User: The target is a bacterial DUF3175 domain-containing protein, possibly a single domain of it: MTKKDKWSQNVTLKSHALDLEKGVFTWKDPKKIANSLILSAENSTRRKGSIYQSAMSMLSFYINRAGKKLHQEQKDILNKAKDELRKLKEMNNL

The starting design is a 78-residue minibinder: QSERDRRRLDMFRAFLKIMYSQAIVEAEERGFSPAKKRQIEAIFAELERLLERGDARDLPRIAALFDRLIALMFAPNQ

How does it sit on the target?

Model: All structures and binding effects here are inferred by computation, not observed. The binder has three helices. Helix 1 lays M11, A14, F15, I18 and M19 across a hydrophobic patch formed by target F25, M58, F61 and Y62, while binder S21 and Q22 hydrogen-bond to the target backbone. Helix 2 reaches target W7, and helix 3 covers target F61, R65 and A66. This design is our first reference, and each mutant is built on and compared with the reference of the moment.

User: What does Q to E at position 22 do?

Model: Binder Q22 rests against target G23 and F25 and hydrogen-bonds to the F25 backbone. The mutant is a far poorer predicted binder, with no reliable placement on the target. Glutamate lacks the amide's hydrogen-bond donor and probably buries an unpaired charge.

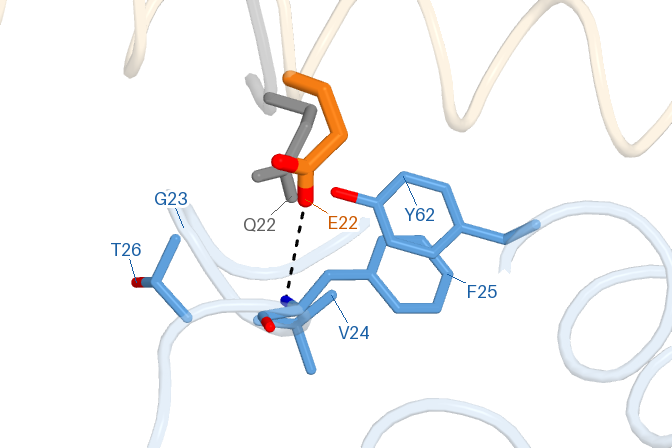
Q to E at position 22, with the old side chain gray, the new one orange, and target residues including G23 and F25 blue. Only one of the repeated predictions is pictured each time, with dashes for its possible hydrogen bonds; the text goes by what most predictions agree on, which may be fewer bonds.

User: And E to M at position 28?

Model: E28, late in helix 1, forms a salt bridge with target K22. The substitution is predicted to be advantageous, and this mutant becomes the reference. M28 finds no lasting partner, but binder M19 gains target F25, binder I70 gains target Y62, and binder Q22 bonds to the target V24 backbone. The benefit may therefore be indirect.

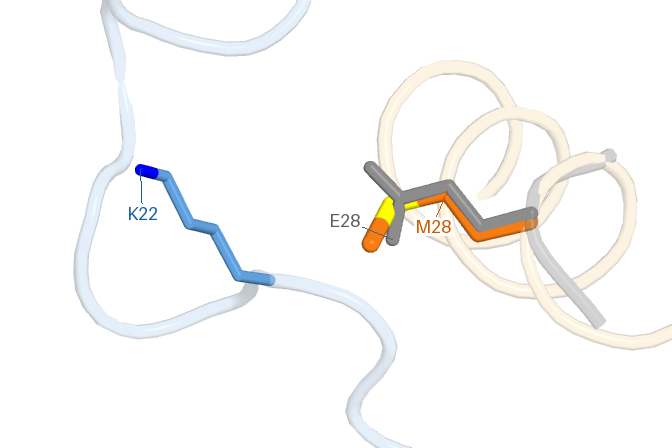
E to M at position 28, with target K22.

User: What about A to D at position 63?

Model: A63, in helix 3, lies against target F61. Aspartate is predicted to be tolerated, with no clear gain, so the reference keeps alanine. D63 retains that contact and adds a salt bridge to target R65, perhaps offset by the loss of binder S21's hydrogen bond to target G23.

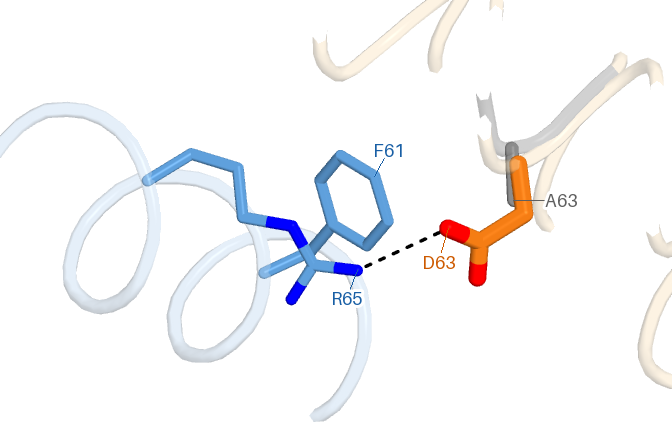
A to D at position 63, with target F61 and R65.

User: How does M to H at position 73 fare?

Model: M73, in helix 3, only grazes target Y62. Histidine is predicted to destabilize the complex greatly. It grazes the same residue, but binder M19 loses target F25 and Y62, and binder D10 loses its bond to target S44. Methionine may support the neighbouring side chains that form the interface.

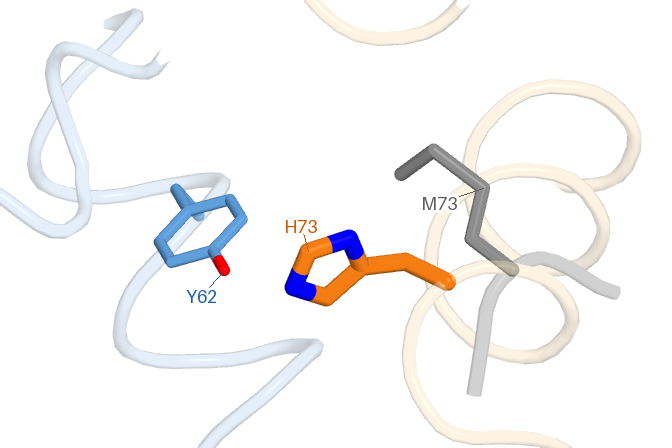
M to H at position 73, with target Y62.

User: And M to K at position 19?

Model: Binder M19 nestles against target F25 and Y62. This mutant is expected to be a much weaker binder and has no dependable docked position. Those aromatic rings probably need a hydrophobic partner, and lysine's charge is costly to bury.

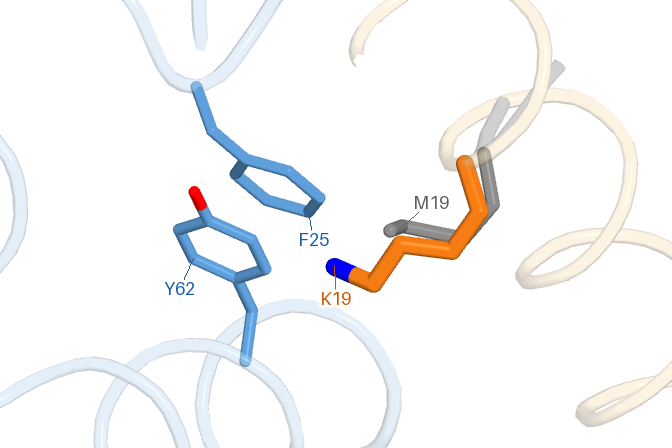
M to K at position 19, overlaid on the reference pose, with target F25 and Y62.

User: What happens with A to L at position 14?

Model: Binder A14 touches target M58. Leucine is predicted to be severely damaging, leaving the binding mode uncertain. The space probably fits only a small side chain.

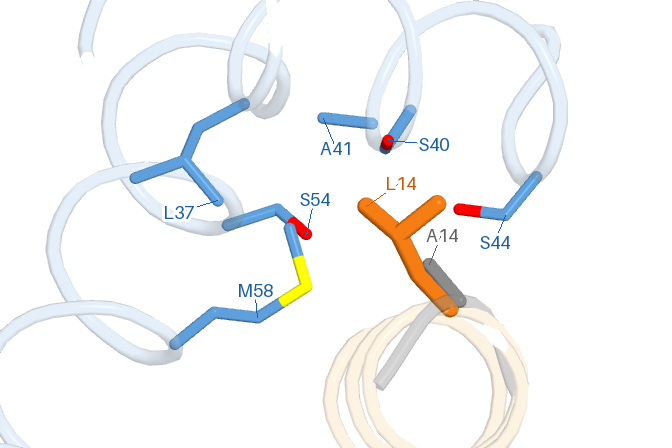
A to L at position 14, overlaid on the reference pose, with target residues including S40, S44 and M58.

User: And F to I at position 66?

Model: F66, in helix 3, leans on target F61. The mutant is a poorer predicted binder. I66 keeps that contact, but binder M19 loses target F25 and binder Y20 loses target S15. The larger ring may brace the helices better.

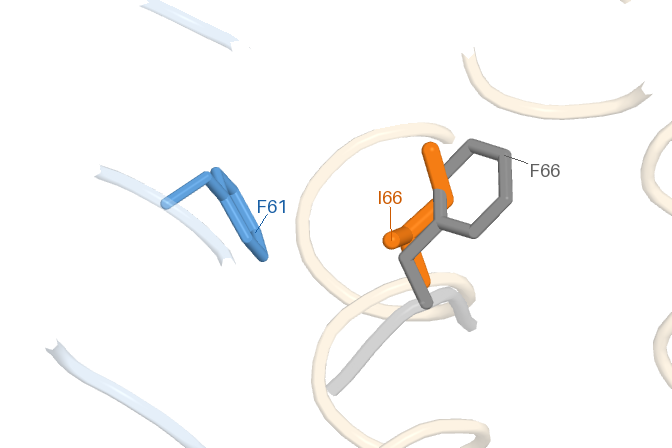
F to I at position 66, with target F61.

User: What about I to V at position 18 with F to L at position 74?

Model: Binder I18 contacts target F25, S40 and M58, while F74, ending helix 3, contacts target Y62, A66, K69 and L70. Together the substitutions are predicted to stabilize the complex, and both enter the reference. V18 meets target F25 and L37, and L74 keeps target A66 and K69. Smaller hydrophobic residues may seat more comfortably, though neither can be credited alone.

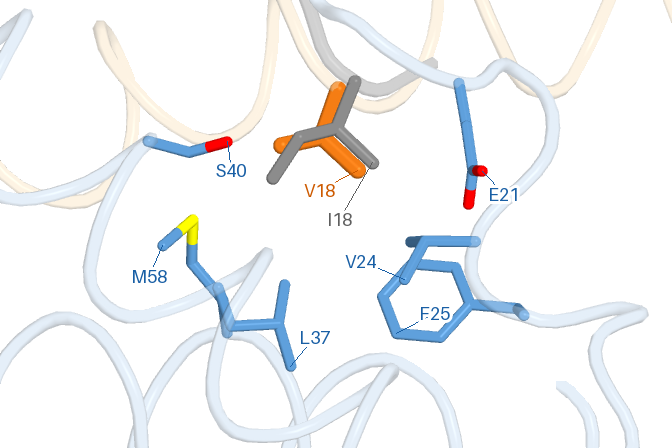
I to V at position 18, with target residues including F25, L37 and M58.

User: And I to K at position 40 with A to V at position 71?

Model: I40, in helix 2, brushes target W7, and A71, in helix 3, brushes target K69. A far weaker binder is expected, and no convincing complex emerges. Such light contacts do not explain this, though the binder's own packing may suffer.

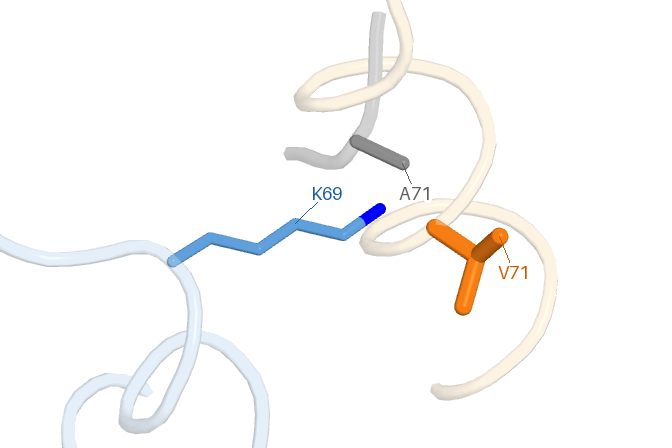
A to V at position 71, with target K69.

User: What does A to D at position 63 do in this reference?

Model: Binder A63 still touches target F61. Predicted binding is again essentially unchanged, and alanine stays. The salt bridge to target R65 returns, but may only repay the cost of taking water away from the charges.

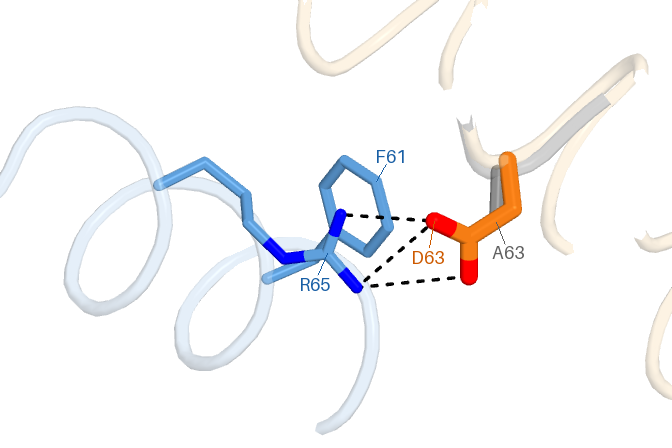
A to D at position 63, with target F61 and R65.

User: How about R to W at position 6 with M to L at position 11?

Model: In helix 1, R6 sits near the like-charged target R47, and M11 spans target S54, S57 and M58. The pair makes a poorer predicted binder. W6 has no stable partner, and L11 no longer reaches target M58. Branched leucine may fit less well than flexible methionine, but either substitution could be responsible.

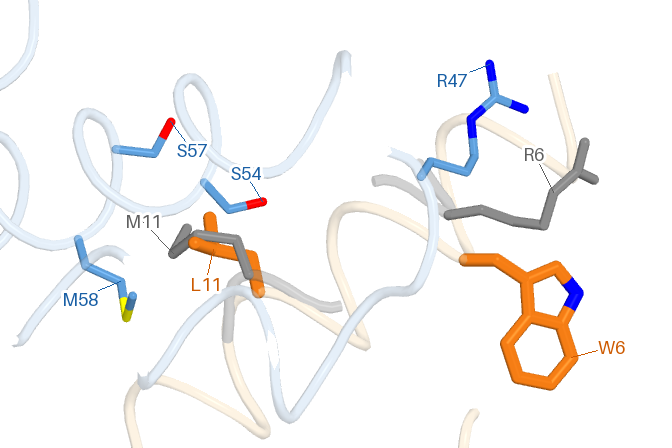
R to W at position 6 and M to L at position 11, with target R47, S54, S57 and M58.

User: And V to Q at position 18 with D to L at position 67?

Model: Binder V18 touches target F25 and L37, and D67, in helix 3, lies against target R65. The combination is predicted to be highly damaging, with no trustworthy pose. Both are plausible mismatches: an amide enters a hydrophobic patch, and a hydrocarbon faces a charge.

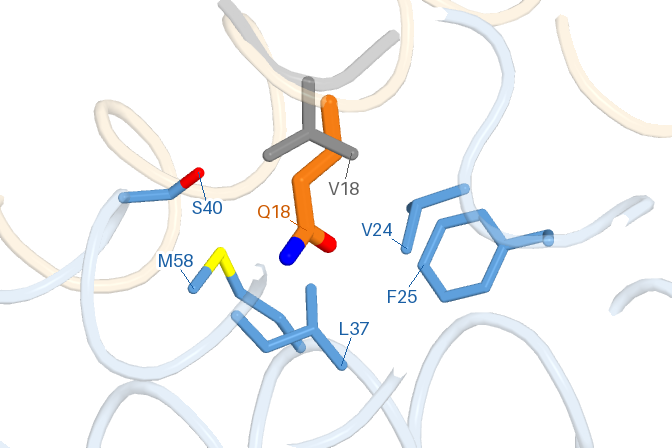
V to Q at position 18, overlaid on the reference pose, with target residues including F25, L37 and M58.

User: What of F to W at position 12 with A to M at position 63?

Model: Both binder residues touch target F61, from helices 1 and 3. Strong destabilization of the complex is predicted. Both replacements still reach that ring, but binder F15 loses target Y62, and binder K17 and I24 also lose contacts. The added bulk may shift helix 1.

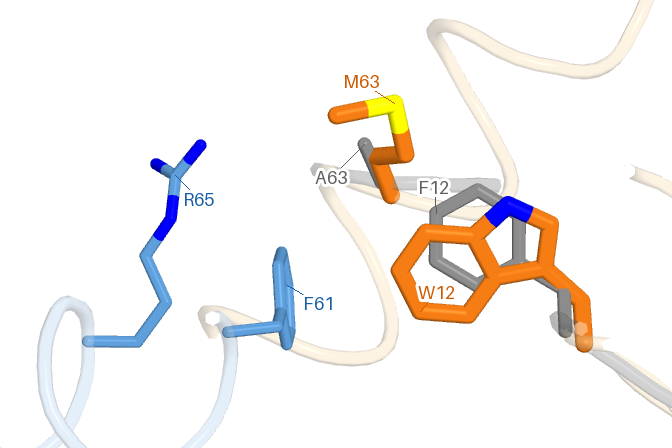
F to W at position 12 and A to M at position 63, with target F61 and R65.

User: And R to D at position 7 with D to S at position 67?

Model: R7, early in helix 1, touches target S50, and binder D67 touches target R65. This mutant is a better predicted binder and becomes the reference. Binder D7 and E3 both form salt bridges with target R47, while S67 hydrogen-bonds to target R65. Matching the target's positively charged loop probably helps, although the two substitutions cannot be separated.

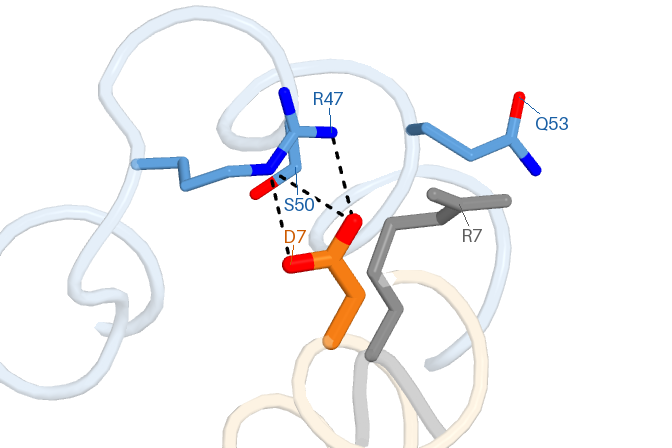
R to D at position 7, with target R47, S50 and Q53.

User: What does Y to K at position 20 do?

Model: Y20, in helix 1, rests on target V11 and S15. Lysine is predicted to be tolerated, without a gain, and is not carried forward. It makes no persistent contact, suggesting that the tyrosine's packing contributes little.

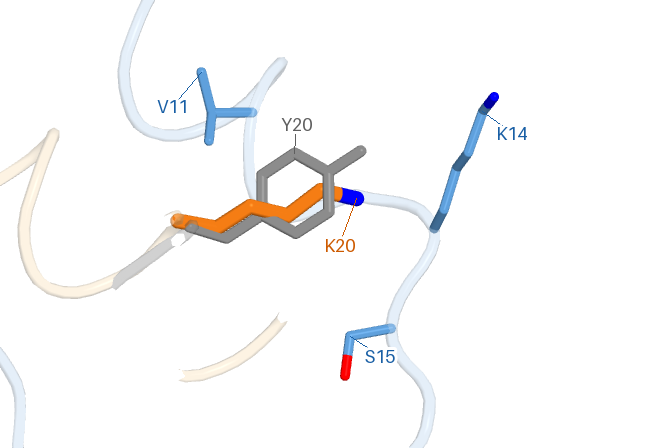
Y to K at position 20, with target V11, K14 and S15.

User: And R to W at position 6 with K to Y at position 37?

Model: Binder R6 now has no regular target partner, while K37, in helix 2, lies along target W7. The mutant is expected to be a much weaker binder and cannot be placed reliably. Tyrosine may fit poorly beside that tryptophan, but W6 appears in two unfavorable pairs and could also contribute.

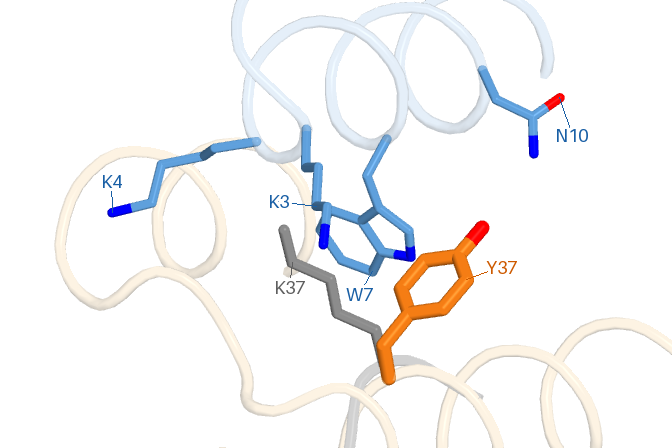
K to Y at position 37, overlaid on the reference pose, with target K3, K4, W7 and N10.

User: How about A to G at position 75?

Model: A75, just beyond helix 3, skims target K69. The substitution is predicted to be neutral, and the reference stands. Glycine makes the same marginal contact, so the methyl group seems dispensable.

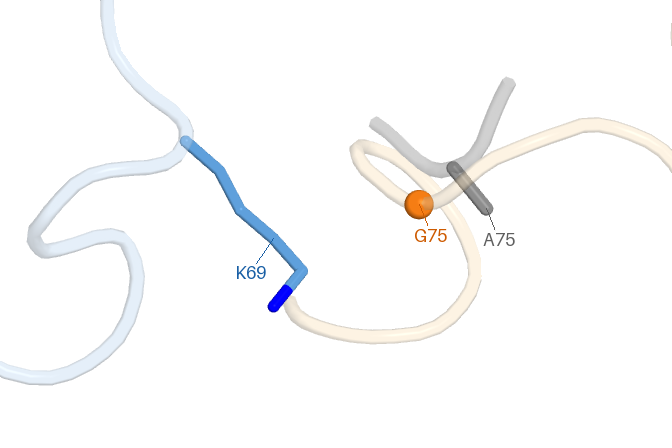
A to G at position 75, with target K69.

User: And K to L at position 37 with R to K at position 53?

Model: In helix 2, K37 contacts target W7, and R53 has no consistent target contact. This is a far poorer predicted binder. It adopts a different pose, with L37 against target F61 and K53 still unengaged. An exposed leucine might encourage a competing orientation, though its effect is not isolated.

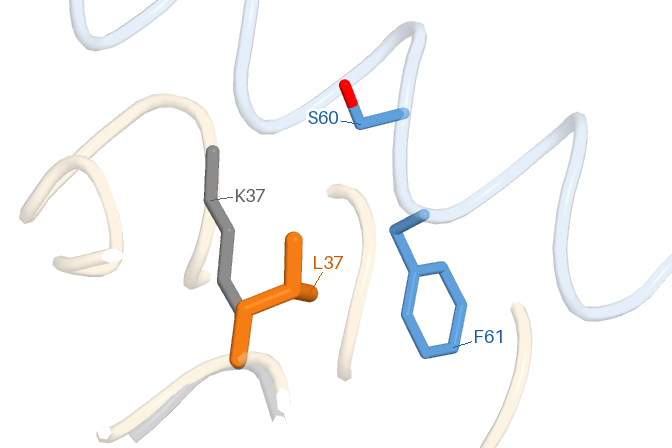
K to L at position 37, with the reference binder overlaid on the new pose beside target S60 and F61.

User: Which design is best overall?

Model: It combines E to M at position 28, I to V at position 18, F to L at position 74, R to D at position 7 and D to S at position 67. It is a far better predicted binder than the starting design, with a confidently modelled interface.

Its sequence is: QSERDRDRLDMFRAFLKVMYSQAIVEAMERGFSPAKKRQIEAIFAELERLLERGDARDLPRIAALFSRLIALMLAPNQ

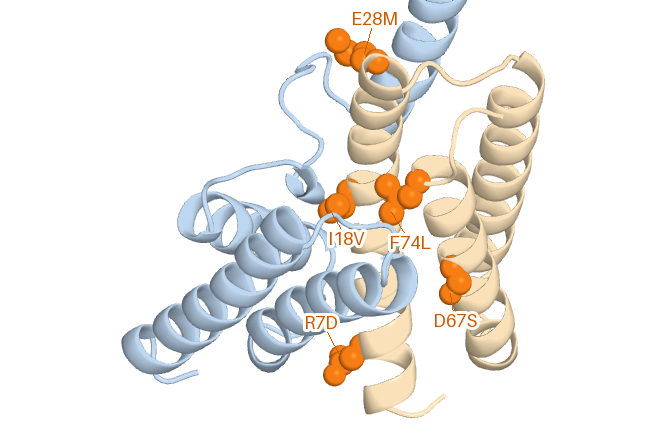
The final complex, with the target pale blue, the binder pale orange and side chains that differ from the start as orange spheres.

User: What does this target want from a binder?

Model: The predictions favor a closely fitted hydrophobic face over target F25, M58, F61 and Y62, supplied by binder M11, F12, A14, F15, V18, M19, F66 and I70. They favor a small residue at position 14, an uncharged hydrophobic one at 19, a ring at 66 and methionine nearby at 73, with the Q22 amide bonding to the target backbone.

Around that core, the favored design places acidic E3, D7 and D10 by target R46 and R47, small polar S67 by target R65, L74 by target A66 and K69, and K37 on target W7, though these preferences rest on contacts or paired substitutions. Position 28 does better with methionine than glutamate, and positions 20 and 75 appear permissive.

The predictions argue against charge in the central patch, extra bulk at position 14 or jointly at 12 and 63, and assuming that an added salt bridge is enough to improve a design.